Reshaping a nanobody against a phage tail-collar fibre protein

The target, a phage tail-collar fibre protein from Salibacterium, or possibly one domain of it: MAVKKAVTITRRTKSAEASAGVDTLTAIAQVGWGDGGHDSSTGDVNDPDPDGTQAAGEFLVKDIENVTVNGTNAVIEVVLSADEGNGRNISSVALYDEDADPVVFVNFSPKGKDSDTIIEIDLTEEH

The starting binder, a nanobody of 121 residues: QVQLVESGGGLVQPGGSLRLSCAASGIDFRINAAGWYRQAPGKQRELVARSDSRGRAGYADSVKGRFTISRDNDKSTVYLQMNSLKPEDTAVYYCNINYKYYDDPKLRTSWGQGTQVTVSS

A model of the two together, with the target as the first chain:
């Protein structure tokens, strides 16, 4: 199973601004779920675009429920509930900060979603 | 809570243009991000266009080059300019914003009730 991840240019810029004392770095606040992280004809995982604005094929954005710190990493648990995304092949996730700016894009091998399933993913923002 | 009202939908011939507006109303808020989604009959809702807090726009592949999202923060209004319309663009279009009240760091979300766009010869 392939997983491809990119920290966004926007997040890297905001990190530089925080280091320079121009602004403070905003917390991760939302997750976006999508079905466009794979090639629909081959099933291959697409490279995420670090200059993008949203998850590939995004259909849902929701608040983050759980964030923990492990060493130098923020670990974010994201959940797609039984009533969400049914009938789709889920293959992308984005994290957004408290300004609704993208932080990280993750594309992965498509996972079929139906009302009998929940998808849980732990995402890591490395520092 | 900020309320959203979409307008500008209607019936148009293929190749035509429409400009959707999404007026946000409320007191002492600012828009951080905005998006347009659409839902055709029998289909699931899909993202069409999104504008982030820095004014960068992203588009679904099916509308790139034809649609342009913009906003006027002084009027608290988000726009979708739709050019070269095709029958497959027929859908109810919903706007959505991520916003904050002044002096409150909590990011909030609001959705409009939708406006119908029909592209038919």
């Amino acid at each position: 199973m392939a997983v491809k991840k990119a920290v966004t240019i926007t997040r890297r810029t905001k990190s530089a601004e925080a280091s320079a004392g121009v602004d403070t770095l905003t917390a991760i606040a939302q997750v976006g779920w999508g079905d466009g992280g794979h090639d629909s004809s081959t099933g291959d995982v697409n490279d995420p675009d670090p200059d993008g604005t949203q998850a590939a094929g995004e259909f849902l954005v929701k608040d983050i429920e759980n964030v923990t710190v492990n060493g130098t990493n923020a670990v974010i648990e994201v959940v797609l509930s039984a009533d969400e995304g049914n009938g789709r092949n889920i293959s992308s996730v984005a994290l957004y900060d408290e300004d609704a700016d993208p932080v990280v894009f993750v594309n992965f091998s498509p996972k079929g979603k139906d009302s009998d399933t929940i998808i849980e993913i732990d995402l890591t923002e490395e520092h | 809570q900020v309320q959203l009202v979409e307008s500008g939908g209607g019936l148009v011939q293929p190749g035509g243009s429409l400009r959707l507006s999404c007026a946000a109303s409320g007191i002492d808020f600012r828009i951080n991000a905005a998006g347009w989604y659409r839902q055709a009959p029998g289909k699931q809702r899909e993202l069409v266009a999104r504008s982030d807090s820095r004014g960068r726009a992203g588009y679904a592949d099916s509308v790139k080059g034809r649609f342009t999202i913009s906003r006027d923060n002084d009027k608290s209004t988000v726009y979708l300019q739709m050019n070269s319309l095709k029958p497959e663009d027929t859908a109810v279009y919903y706007c959505n914003i991520n916003y904050k009240y002044y002096d409150d760091p909590k990011l909030r979300t609001s959705w409009g009730q939708g406006t119908q766009v029909t592209v038919s010869s």

The site combines target strands carrying Q30, F59, L60 and V61 with several loops, among them D51 to Q54, D83 to N86 and the acidic stretch E98, D99, A100, D101. All three CDRs of the starting binder reach that stretch, while its framework lies against target Q54, E58 and R88. Numbering is sequential along each chain and follows no antibody scheme.

Every structure and binding outcome here is a prediction, with no experimental measurement behind it. Each candidate is made from and compared with the template, the best design so far.

1. The predicted binding call for L107Y is a loss. In CDR3, L107 rests against target Q30, E98 and A100, and with tyrosine there the model finds no reliable pose. The larger, stiffer ring may fit this space poorly. The starting design remains the template.

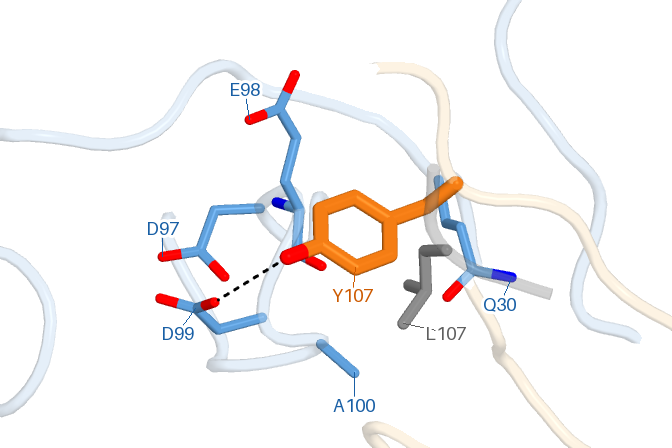
L107Y beside target Q30, E98 and A100, with the old side chain gray, the new one orange and target residues blue. Dashes in these pictures mark polar contacts in a single prediction; the description keeps to bonds found in a majority of the models.

2. For S53D + R56Q + Y59N + T109P, the model expects binding to fall. In the template's CDR2, S53 hydrogen-bonds to target D101, and R56 forms a salt bridge with target D51. Binder Y59 and T109 only graze the surface. The variant cannot be placed with confidence. Adding an acid and removing a base plausibly suits this acidic site badly, but no single replacement can be blamed.

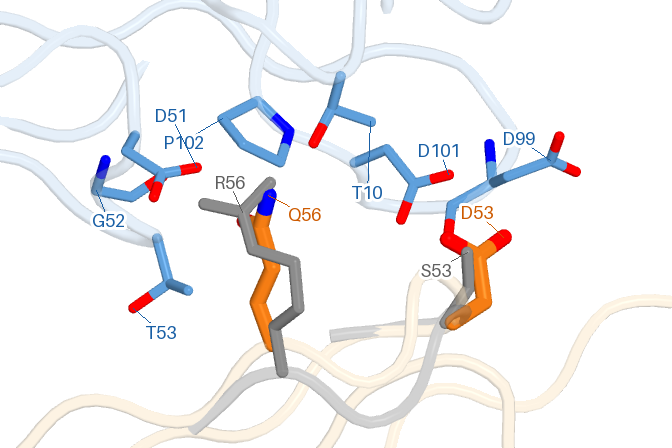
R56Q and S53D laid onto the template's pose, near target T10, D51 and D101.

3. The R54S variant is predicted to gain considerable strength over the template. CDR2 gives up a salt bridge to target E17, and the serine makes no lasting contact. Elsewhere, binder N32 gains a hydrogen bond to the backbone of target D99, and framework Q44 trades target R88 for new contacts with G85 and N86. The short side chain may let the binder settle differently, though the local contacts do not explain the gain. R54S is carried forward.

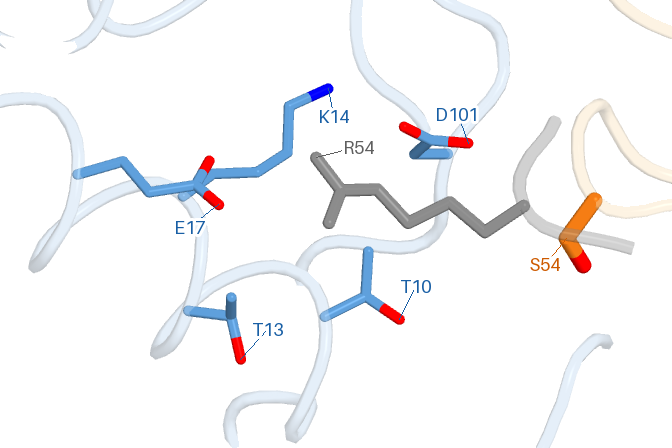
R54S with target K14, E17 and D101.

4. Modelled binding after N98W is far worse than that of the template. In CDR3, N98 just brushes target Q30 and A100, and the tryptophan variant has no dependable pose. The bulky ring seems hard to accommodate in this template, which stays unchanged.

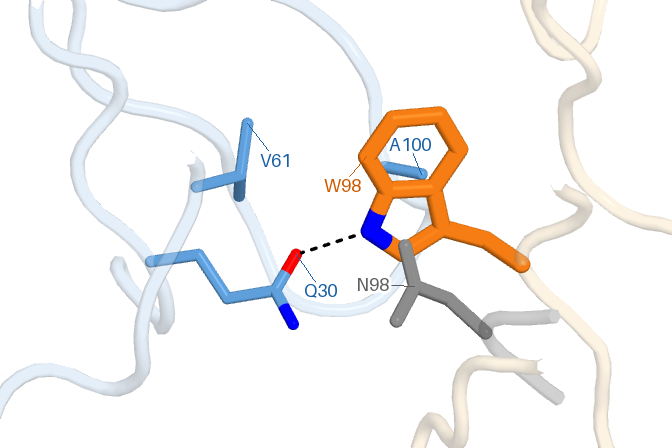
N98W with target Q30, V61 and A100.

5. In the predictions, D52N appears to boost binding greatly. In CDR2, D52 hardly reaches target T53 and A100, whereas asparagine packs against A100 and hydrogen-bonds to target D101. The amide is about the same size as the carboxylate but is neutral and can donate a hydrogen bond, so it probably turns repulsion into attraction. Framework Y37 also meets target L60, although binder K100 loses its salt bridge to target D99. D52N joins the template.

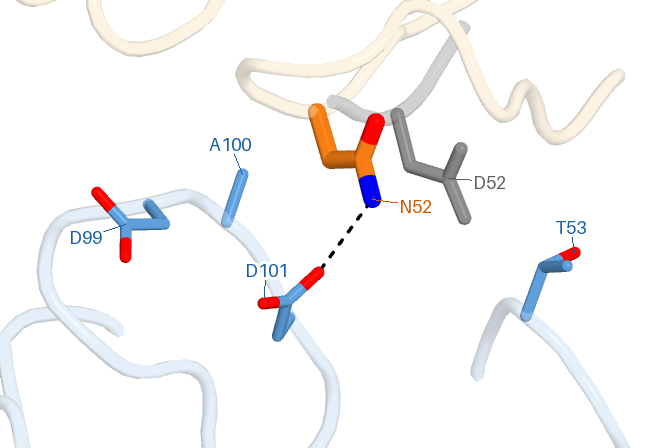
D52N with target T53, A100 and D101.

6. The computed binding call for N32K + N98W + P105I + L107R is a gain. In CDR1, position 32 exchanges a hydrogen bond to the backbone of target E98 for a salt bridge with D99. Where binder N98 hydrogen-bonded to target Q30, W98 spreads over A29, Q30, E98 and A100 and hydrogen-bonds to target D63. Binder R107 keeps leucine's packing against target E98 and adds a hydrogen bond to its backbone, while I105 makes no stable contact. Positive charge and broader packing plausibly suit the acidic loop, but this candidate cannot divide the credit. All four replacements are kept.

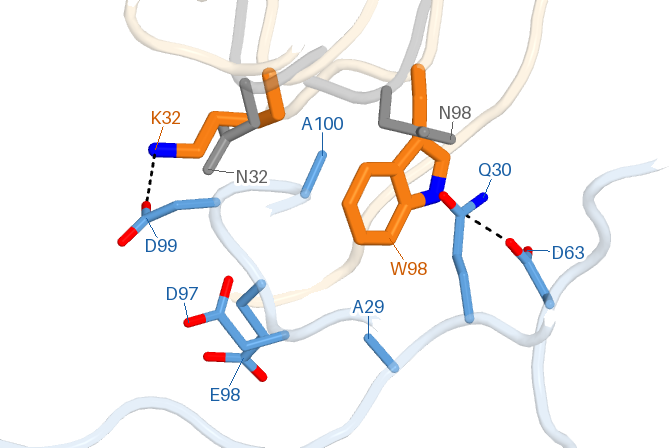
N98W and N32K with target A29, Q30, D63, E98, D99 and A100.

7. For S54R, the model expects binding to hold. Unlike serine, the restored arginine forms a salt bridge with target D101, but it also comes close to the positive target K14, and binder S53 loses contacts with target D99. These effects may cancel, and the earlier advantage of serine evidently depends on context. The template keeps S54.

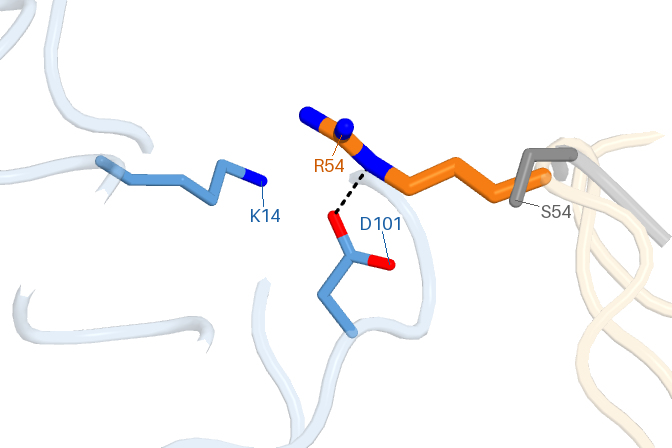
S54R with target K14 and D101.

8. The W98K variant is predicted to lose much of the template's strength. Of the tryptophan's contacts, lysine retains only packing against target E98. The pose shifts, and the salt bridge from binder K32 to target D99 disappears. A flexible, charged chain apparently cannot stand in for a broad ring, even beside acids. W98 stays.

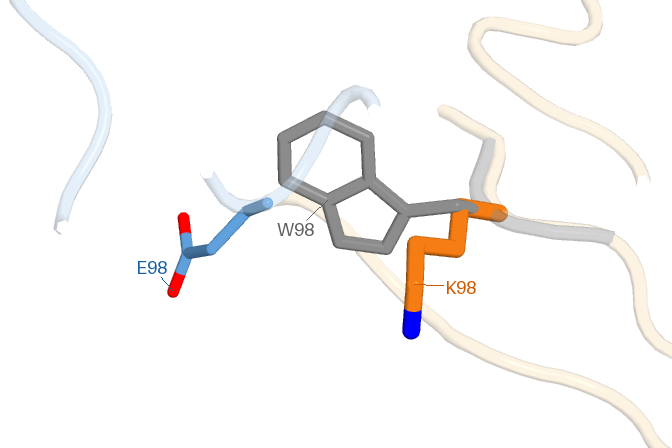
W98K near target E98, with the old binder laid onto the new pose.

9. Predicted binding after R56I is on par with that of the template. Isoleucine preserves this CDR2 position's packing against target T53 but drops the hydrogen bonds to target T10 and the D51 backbone. Those bonds seem to add little, perhaps because water can satisfy the same groups. R56I is not adopted.

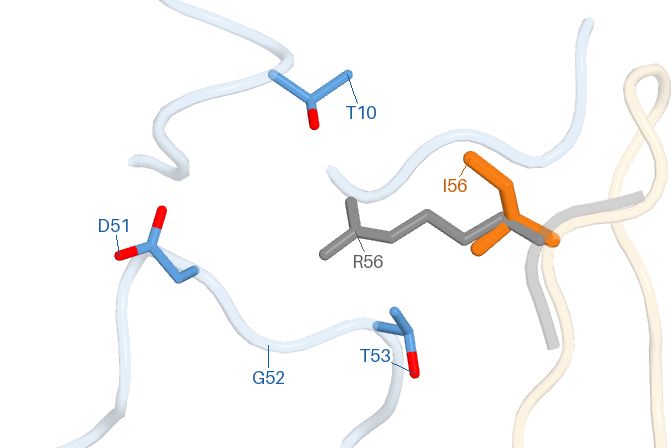
R56I with target T10, D51 and T53.

10. As modelled, N52D + S54R + W98N + R107L appears to compromise binding severely. These returns to starting residues remove the binder's hydrogen bond from position 52 to target D101, the tryptophan's broad packing, and the bond from position 107 to the target E98 backbone. New contacts, including a salt bridge from binder R54 to target D101, do not compensate. The template stands.

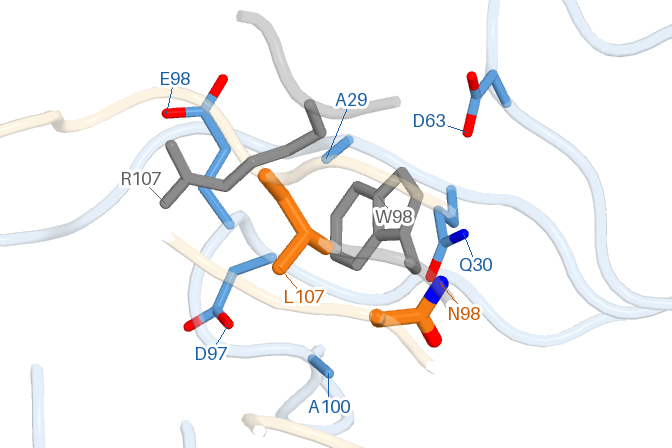
W98N and R107L with target Q30, D63, E98 and A100.

11. The predicted binding call for R107L alone is a large loss. Leucine lies against target Q30 and E98, but its side chain cannot hydrogen-bond to the E98 backbone. Binder W98 also loses its contacts with target A29, D63 and E98. This suggests that arginine helps seat the tryptophan, which could explain why N98W fares badly alongside L107 in candidate 4. R107 stays.

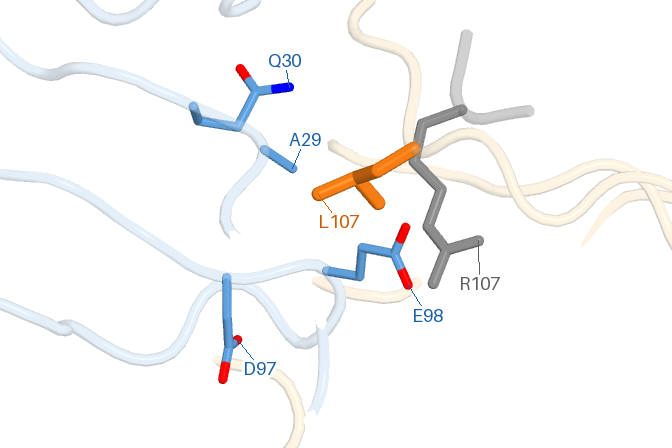
R107L with target A29, Q30 and E98.

12. For R108K, the model expects binding to stay about level. Neither side chain at this CDR3 position engages the target steadily, and the positive charge is conserved, so the interface probably changes little. The template keeps R108.

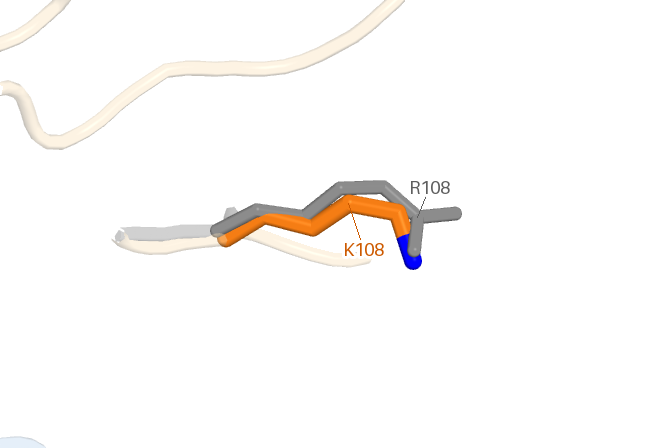
R108K, with no target residue near enough to be drawn.

13. The modelled interaction of the N52M variant is much weaker than the template's. Binder N52 packs against target A100 and hydrogen-bonds to D101, and with methionine no convincing pose emerges. Methionine is longer and, like aspartate, lacks a side-chain donor, so removing negative charge is apparently not enough here. N52 is retained.

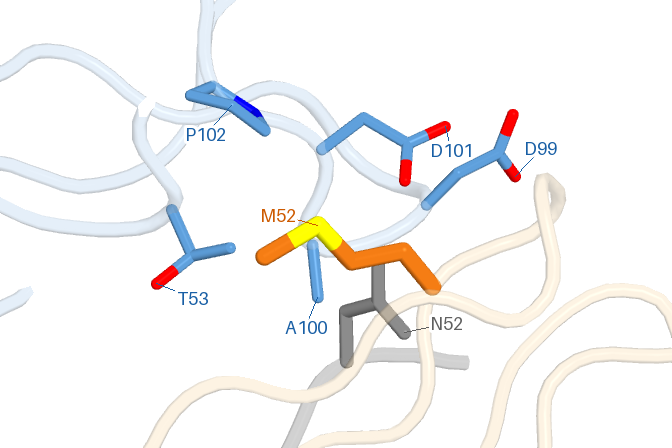
N52M with target T53, A100 and D101.

14. Computed binding after R50M is far worse than that of the template. In CDR2, R50 hydrogen-bonds to target Q30 and leans on V61, and the variant's placement is uncertain. Methionine offers a long nonpolar chain but lacks the charged, hydrogen-bonding tip, which is likely what matters on this acidic surface. R50 stays.

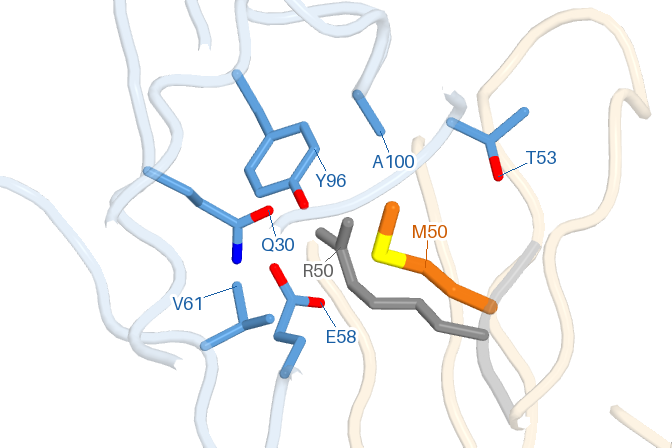
R50M with target Q30, E58, V61 and Y96.

15. In the model, A33G appears to weaken binding sharply. In CDR1, A33 only skims target A100, and glycine loses even that. Binder R50 moves from target Q30 and V61 to E58 and Y96, and binder S53 loses a hydrogen bond to the target D99 backbone. The methyl group may brace its neighbours, or glycine may loosen the backbone. The template keeps A33.

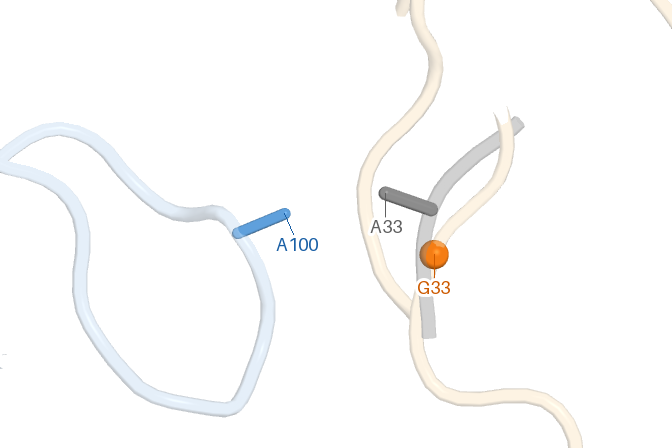
A33G with target A100.

16. The predicted binding call for W98N is a heavy loss. Asparagine is too small to span the ring's footprint on target A29, Q30, E98 and A100, and the model cannot settle on a pose. Together with W98K, this suggests that the template now depends on the tryptophan, which is retained.

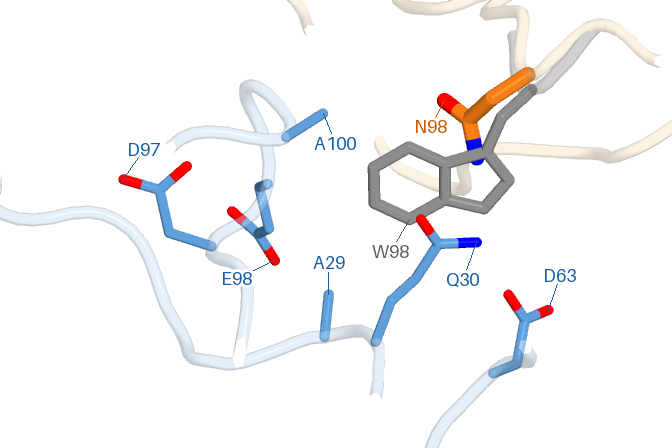
W98N laid onto the template's pose, near target A29, Q30, D63, E98 and A100.

17. For D28I + R30T + W98N + R107L, the model expects binding to fall steeply. CDR1 positions 28 and 30 have no persistent target contact before or after. Binder N98 merely grazes target Q30, and L107 packs against target E98 without the hydrogen bond. The CDR3 replacements are the likely cause, since each is damaging alone, while the CDR1 pair is not tested separately. None is kept.

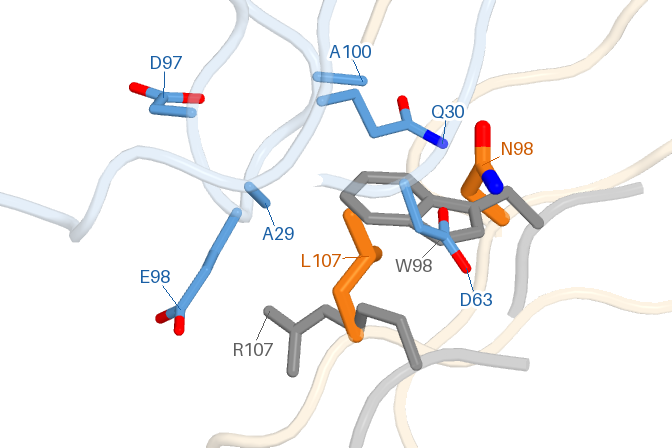
W98N and R107L with target A29, Q30, D63 and E98.

The best design overall is candidate 6, which carries N32K + D52N + R54S + N98W + P105I + L107R and is predicted to bind far better than the starting nanobody.

Its sequence: QVQLVESGGGLVQPGGSLRLSCAASGIDFRIKAAGWYRQAPGKQRELVARSNSSGRAGYADSVKGRFTISRDNDKSTVYLQMNSLKPEDTAVYYCNIWYKYYDDIKRRTSWGQGTQVTVSS

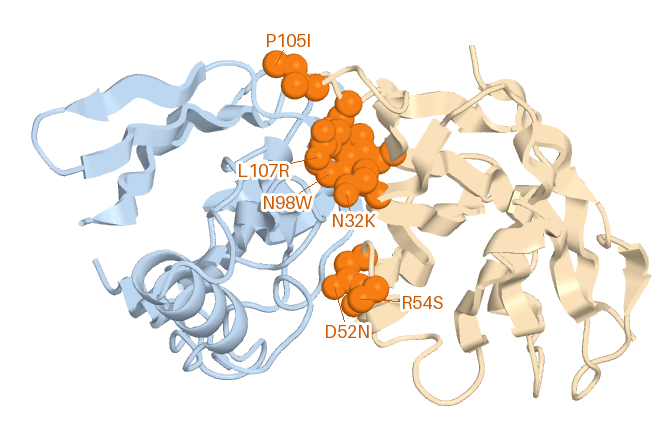
The final complex, with the target pale blue, the binder pale orange and side chains that differ from the start as orange spheres.

The predictions favor a binder that surrounds the target's E98 to D101 loop with hydrogen-bond donors and well-placed positive charge, while covering nearby A29 and Q30. In CDR3, that means tryptophan at 98 together with arginine at 107. In CDR2, it means arginine at 50, facing target Q30 and V61, and a small neutral amide at 52, facing target D101. Alanine is favored over glycine at binder position 33, despite its slight contact.

Binder K32 and S53 meet target D99, and framework Y37, Q44, E46 and L47 extend the interface over target E58 to V61 and D83 to R88, but none is tested alone. Binder positions 54, 56 and 108 tolerate the replacements tried in the final template, although serine at 54 is strongly favored in the starting one.

The predictions argue against aspartate or methionine at binder position 52, methionine at 50, and lysine or asparagine in place of the seated W98. They also disfavor tyrosine at 107 in the starting design, and tryptophan at 98 while 107 is leucine, so those two positions are best chosen together.